User: A proline set within a helix, among leucines, alanines and charged side chains, marks this site on 2-amino-4-hydroxy-6-hydroxymethyldihydropteridine diphosphokinase from Chloroflexota.

The target is: MHEVVVLLGSNIDRERHLPAAVELLAAAAEVVAVSTVYESAAIDRPEQPNFFNAAVRLLTLLSPVELKDGPLAAIERRLGRVRGTDKYAPRPIDLDIVLYDDAILDYTPADGRARHIPEPDLRRFAHCALPVAELRPHGTHPETGEPLPQLAARLVAQLDAAARPRPRPDIDPWPGDPSARA

The starting 70-residue minibinder is: GLEEIAREIEQPFARALFEGPDSDDALRRYERALRDYIAANADRMGPDALEVAREIRRRVRRFIELLNRD

This is the structural model for those sequences.
Amino acid sequence: MHEVVVLLGSNIDRERHLPAAVELLAAAAEVVAVSTVYESAAIDRPEQPNFFNAAVRLLTLLSPVELKDGPLAAIERRLGRVRGTDKYAPRPIDLDIVLYDDAILDYTPADGRARHIPEPDLRRFAHCALPVAELRPHGTHPETGEPLPQLAARLVAQLDAAARPRPRPDIDPWPGDPSARA
Amino acid sequence: GLEEIAREIEQPFARALFEGPDSDDALRRYERALRDYIAANADRMGPDALEVAREIRRRVRRFIELLNRD
Repeated sequence: MHEVVVLLGSNIDRERHLPAAVELLAAAAEVVAVSTVYESAAIDRPEQPNFFNAAVRLLTLLSPVELKDGPLAAIERRLGRVRGTDKYAPRPIDLDIVLYDDAILDYTPADGRARHIPEPDLRRFAHCALPVAELRPHGTHPETGEPLPQLAARLVAQLDAAARPRPRPDIDPWPGDPSARA
Repeated sequence: GLEEIAREIEQPFARALFEGPDSDDALRRYERALRDYIAANADRMGPDALEVAREIRRRVRRFIELLNRD
């Protein structure tokens, strides 16, 4: 059984798409925890709507390729179907594997784009590091050994206050959580 | 053990989803196969293994339901 942290992102109808993606993910895998929703500006695209990001910690026996090409891709396709016929429009939801146990590996999903675990955005962007650190408060980055809360705090400190991801506790990312909501 | 059974169940599920845009038929075939597997092997499975298999089937059925909700 592998412990996986997946980052979700949406800037199209995001109050509906992000919880819908979590519900689908909970049906496809054993979801253990979901982070707070964070809101931030799109990177280098201020004219676009702000993103919601959240992380999901889940358990699976699937390999990174199987998880990415199976359940994650199916969820992205299903929620993208609602947006009509423009194949090049931004997708309503993105699901990315950030951590897979403590592994350091490369894999190539069916789309032919090489991917790396840990996801490189974990060291680059507060919108990735904040929700991931929330779910792994005692974890370290597999490549650098840096504690994840320290990594997240450092990335936030590098941003002007207005650019920092803002928690949205008013948005419930997992309304169907069978346990008490965190 | 439980990990072996879960692997035998989860890998075909992921494969059904991977087979592309017509995955609904593949998922329904997988769900029926899992139902039949549980029925045929319930007497030989320990109670923990049986519960894992039933839980996976519930999740697959829920996933199919959510994919078709509109």

Can you tell me whether the binder edit R62H improves predicted affinity?

Expert: No, predicted affinity drops. Every structure here, and every gain, loss or tie in binding, is computed rather than measured. Position 62 is in helix 3, but neither the start nor this candidate docks reliably, so no contact explains the drop. The start remains the parent, the best design so far.

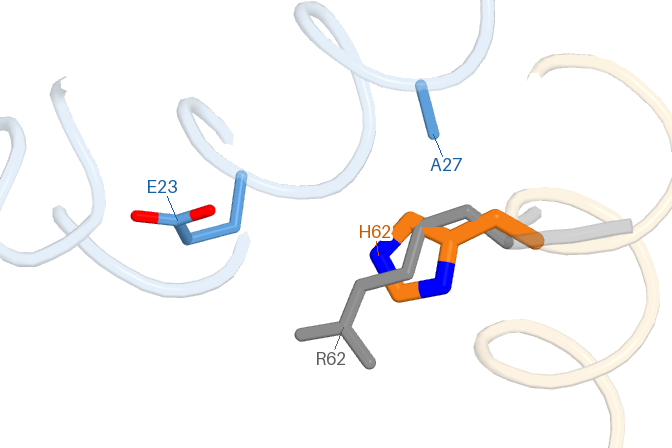
R62H near target E23 and A27, with the old side chain gray, the new one orange and target residues blue. Dashes in these pictures mark polar contacts in a single prediction; a bond that most other predictions lack is treated as absent in the text.

User: How does A6L with L66Y look for binding?

Expert: Poor; modelled binding deteriorates. These edits enlarge side chains in helices 1 and 3. There is still no dependable pose, and neither edit can be blamed alone.

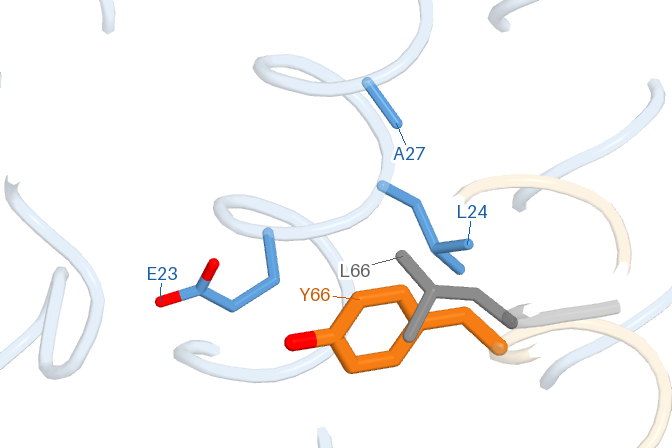
L66Y beside target E23, L24 and A27.

User: With A42P, would the binder hold the target more firmly?

Expert: Yes, far more firmly in the prediction, and a credible pose emerges. P42 lies in a binder loop and makes no lasting target contact. Proline restricts the backbone, so it may help arrange the helices for docking. This candidate becomes the parent.

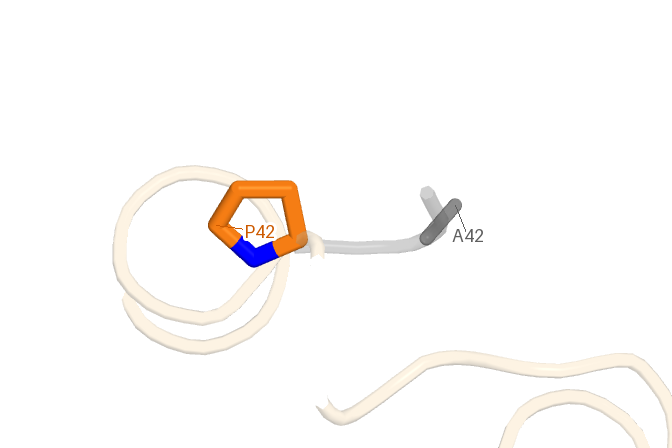
A42P in an overlay of the two binders, with no target residue close enough to draw.

User: Does binding survive A14Y intact?

Expert: No, predicted binding weakens sharply. In the parent, A14 on helix 1 nestles against target L62 and E66; with tyrosine, the pose becomes uncertain. A space that suits a methyl group probably cannot take an aromatic ring.

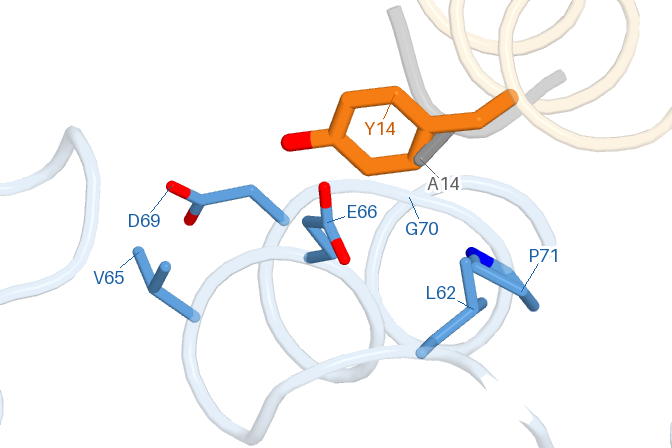
A14Y among target L62, V65, E66, D69, G70 and P71.

User: Does L66Y alone improve this parent's affinity?

Expert: No, computed affinity falls steeply. L66 on helix 3 rests against target E23 and L24, whereas the tyrosine candidate has no reliable placement. The longer ring with its polar tip likely fits this patch less well than leucine.

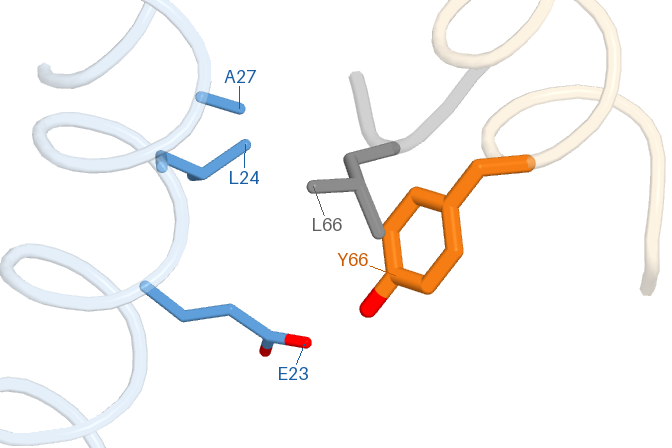
L66Y overlaid on the parent, by target E23, L24 and A27.

User: How do R7K, Q11K, F13L and A14L look together?

Expert: Very poor; predicted binding deteriorates greatly, and docking becomes uncertain. All four lie in helix 1. In the parent, R7 hydrogen-bonds to the backbone of target L61 and forms a salt bridge with target E66, which also hydrogen-bonds with binder Q11. F13 grazes target A28, and A14 meets target L62 and E66. Lysines may not reproduce those polar bonds, and leucine may crowd position 14, but the effects cannot be separated.

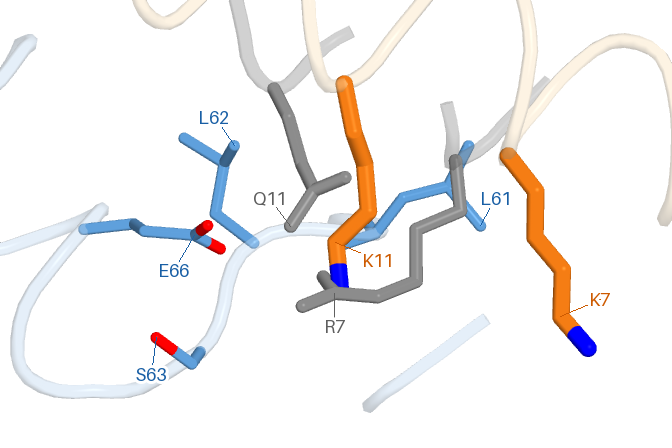
Q11K and R7K near target L61, L62, S63 and E66.

User: Would R7L, E10P, R62N and L67H give a firmer hold?

Expert: No, a far looser one is predicted, with no trustworthy pose. Leucine cannot make R7's salt bridge, and proline may distort helix 1 where E10 meets target L62. On helix 3, R62 only brushes target E23 and A27, but L67 lies against target L24, A74 and R78, where histidine may be too polar. Any of these could contribute.

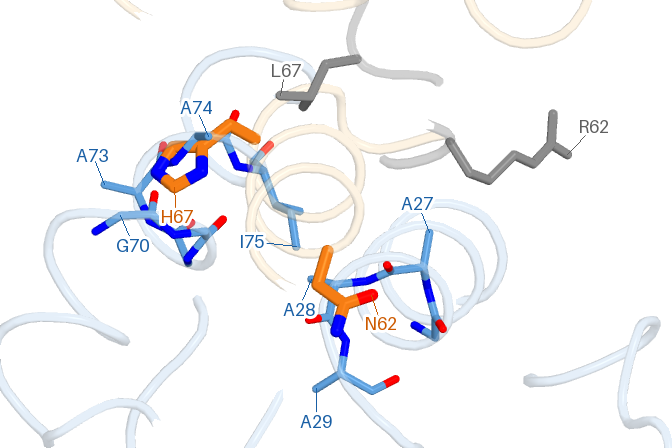
L67H and R62N overlaid on the parent, with target A26 to A29 and G70 to I75.

User: Does binding survive R62H now that the parent carries A42P?

Expert: Yes, and it is predicted to improve. Where arginine skims target E23 and A27, histidine settles onto A27, although binder L66 loses its contact with target E23. The compact ring may suit alanine's small surface. The same edit hurts the starting design, so its value seems to depend on an established pose. R62H is kept.

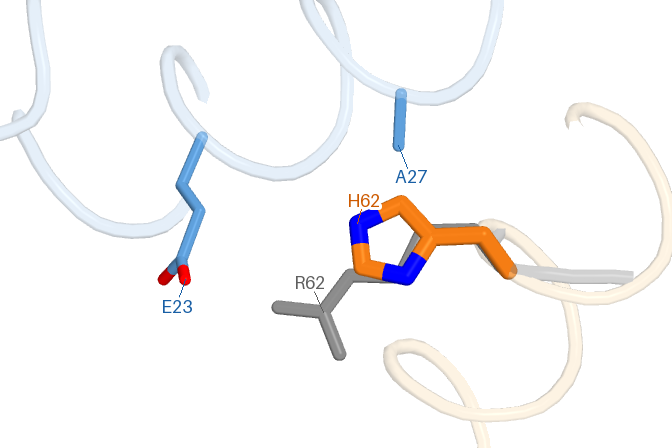
R62H alongside target E23 and A27.

User: Can you tell me whether F18A improves affinity?

Expert: No, expected affinity drops a long way. F18 on helix 1 touches target D69 and A110, while alanine reaches only D69. Binder E3 also lets go of target M1 and L61, and binder F63 of target P71. New contacts from binder E10 to target L61 and binder L66 to target E23 apparently fail to compensate.

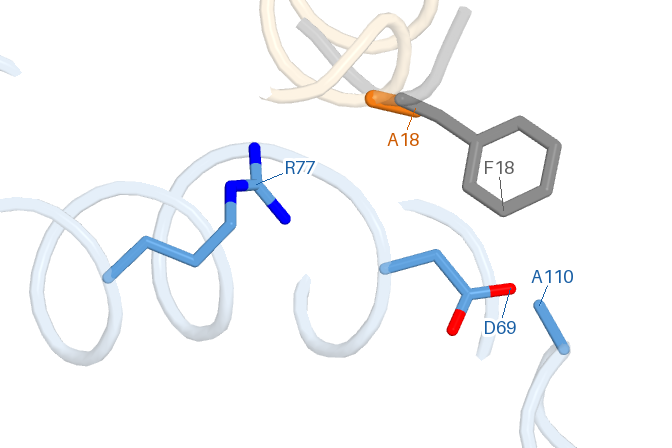
F18A with target D69, R77 and A110.

User: How does M45F look for binding?

Expert: Very poor; modelled binding deteriorates badly. M45 is a loop residue with no persistent target contact, yet phenylalanine there leaves the docking unresolved. The contacts don't explain this; perhaps the rigid ring disturbs the binder's own fold.

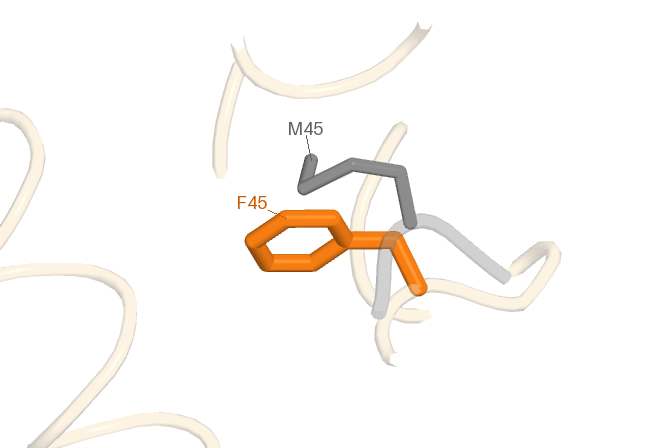
M45F, with no target residue within drawing range.

User: Had the binder carried E10M, F18A, R35E and R59K, would it hold on more firmly?

Expert: Yes, more firmly, as modelled. On helix 1, E10 touches only target L62, while M10 covers both L61 and L62, a plausible match of nonpolar side chains. A18 keeps target D69 but gives up A110, and binder Q11 stops packing against target E66. Position 35 in helix 2 stays off the interface, and K59 in helix 3 grazes target A27 but no longer A28. Methionine may offset F18A, which is harmful alone, but no candidate isolates it. All four edits carry forward.

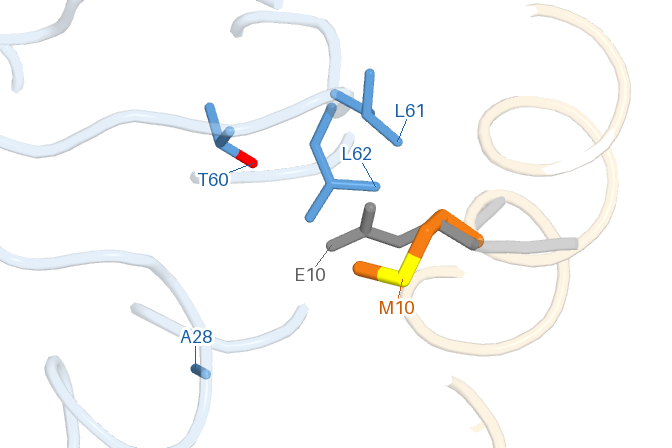
E10M near target A28, T60, L61 and L62.

User: Does binding come through K59A intact?

Expert: No, computed binding weakens greatly. Lysine and alanine both merely brush target A27, but the binder shifts and its E3 loses packing with target L61. The local contact explains little; a long side chain here may help maintain the binder's orientation.

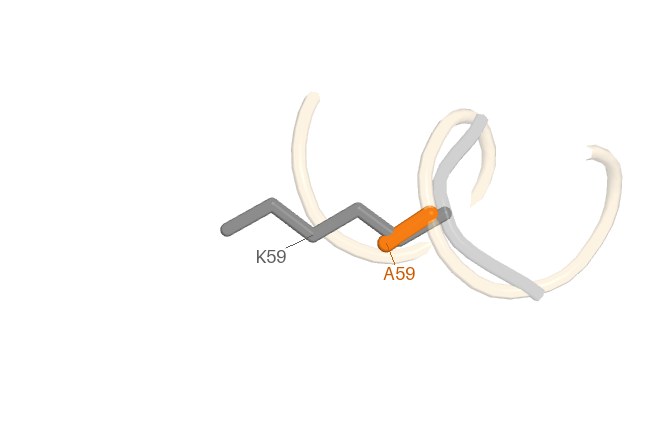
K59A, with no target residue near enough to show.

User: Does Y30F improve affinity?

Expert: Yes, predicted affinity improves. Neither ring at this helix 2 position has a steady hold on the target, so contacts offer no explanation. Removing the hydroxyl might suit the binder's internal packing. Y30F joins the parent.

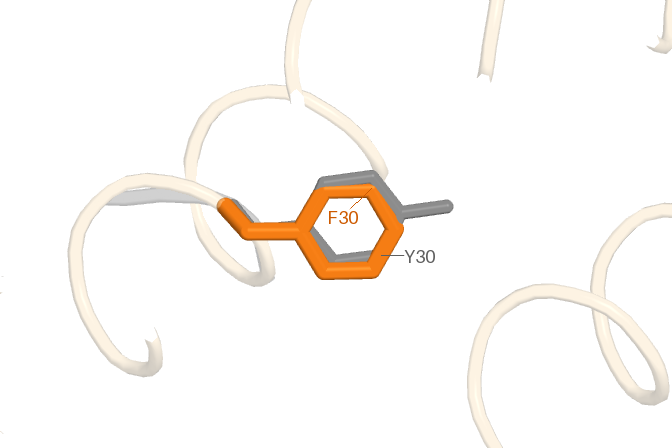
Y30F, with no target residue in drawing range.

User: How does S23P with E55S look?

Expert: Promising: modelled binding improves. These positions, in helices 2 and 3, stay off the interface before and after, but binder F63 gains a contact with target A74. A small adjustment of the helices could be responsible, though neither edit can take sole credit. Both are kept.

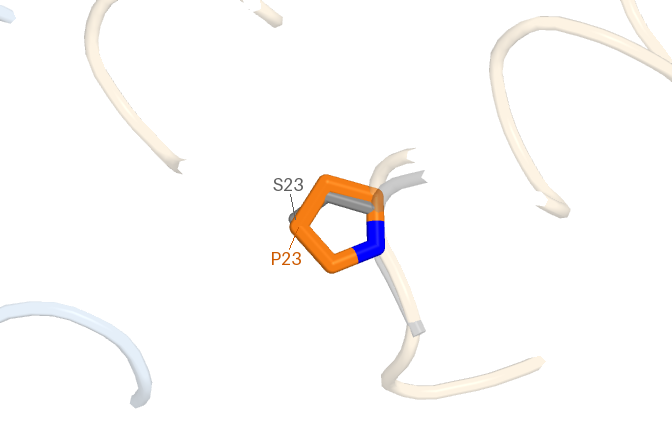
S23P, with no target residue close enough to show.

User: Would D70Y make the binder hold on more firmly?

Expert: No, about as firmly as before, by prediction. The terminal D70 hardly reaches target R78, while tyrosine lies against target A20, L24 and L79 and hydrogen-bonds to target E23 and, through its backbone, R81. Binder L67 and N68 gain contacts with target L24 and R78, respectively. However, binder F63 loses target A74, binder L66 loses target L24, and binder R69 loses its salt bridge to target E23. Gains and losses seem to cancel, and the parent stays.

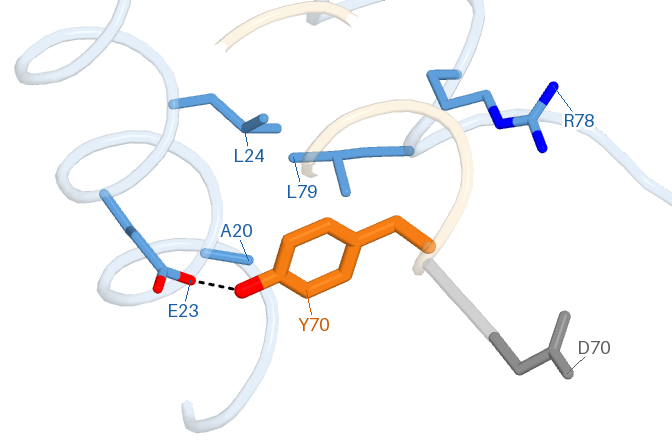
D70Y in an overlay of the two binders, with target A20, E23, L24, R78 and L79.

User: Does binding survive G20W intact?

Expert: Yes, predicted binding is essentially unchanged. G20, in a loop, just grazes target R77, and tryptophan finds no lasting partner. Its bulk appears to go unused, and the edit is not kept.

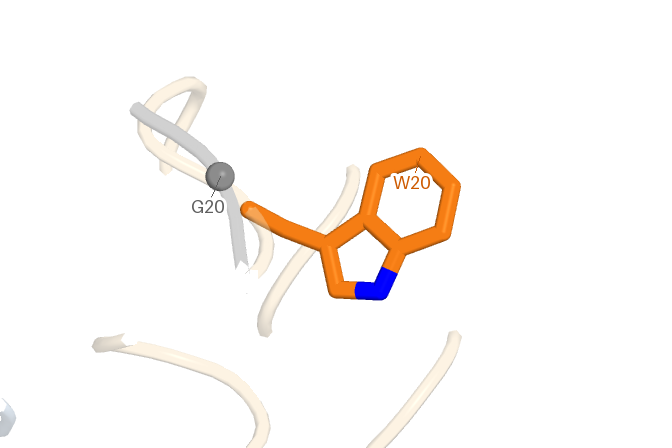
G20W, with no target residue near enough to draw.

User: Can you tell me whether L67W improves affinity?

Expert: No, computed affinity drops. Tryptophan retains leucine's contacts from helix 3 to target A74 and R78, and adds hydrogen bonds to the A74 backbone and, from its own backbone, to target R81. Binder Q11 also regains packing with target E66. But binder F63 loses target P71, the proline in the helix, suggesting that the larger ring displaces a more valuable contact.

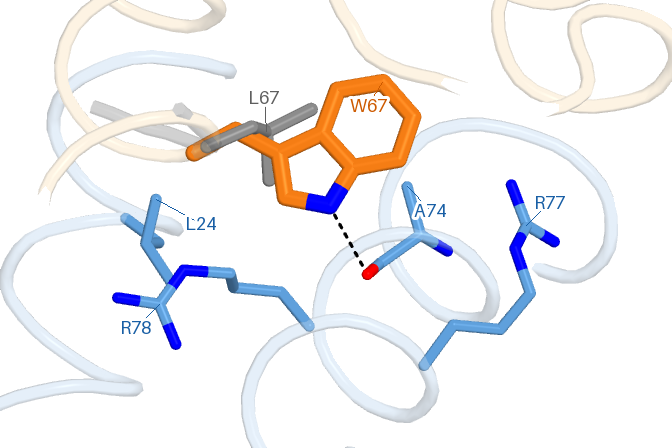
L67W beside target L24, A74, R77 and R78.

User: Which design is best overall?

Expert: The one carrying E10M, F18A, S23P, Y30F, R35E, A42P, E55S, R59K and R62H. It has a confidently modelled interface and is predicted to bind far better than the start.

Its sequence is: GLEEIAREIMQPFARALAEGPDPDDALRRFERALEDYIAANPDRMGPDALEVARSIRRKVRHFIELLNRD

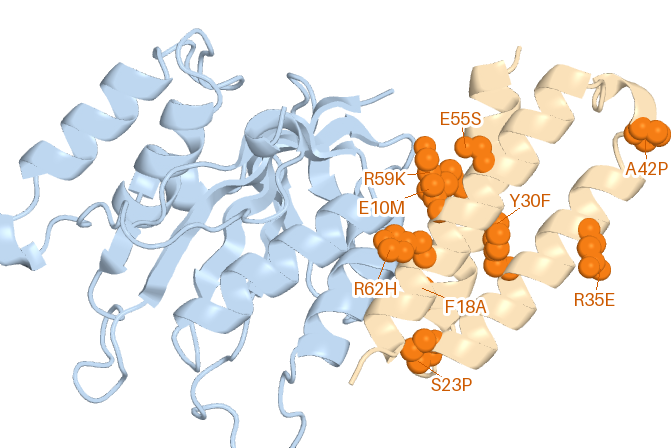
The final complex, with the target pale blue, the binder pale orange and side chains that differ from the start as orange spheres.

User: What does this target want from a binder?

Expert: The predictions favor two helices with nonpolar contacts flanked by polar ones. On helix 1, E3 and R7 hydrogen-bond to the target backbone at M1 and L61, while R7 and Q11 engage target E66. A small A14 fits against target L62 and E66, and nonpolar L17 covers target G70 and P71. Methionine at binder position 10 plausibly suits target L61 and L62.

On helix 3, aromatic F63 spans target L24, A27, A28, P71, A74 and I75, supported by a compact H62 and leucines at 66 and 67. Just beyond, the binder's positive R69 pairs with target E23. Away from the interface, the predictions favor P42 and F30 in the binder.

They disfavor large aromatics at binder positions 14, 45, 66 and 67, alanine at 59, and F18A on its own. Extra contacts bring no predicted gain in the candidates where they cost F63 part of its packing.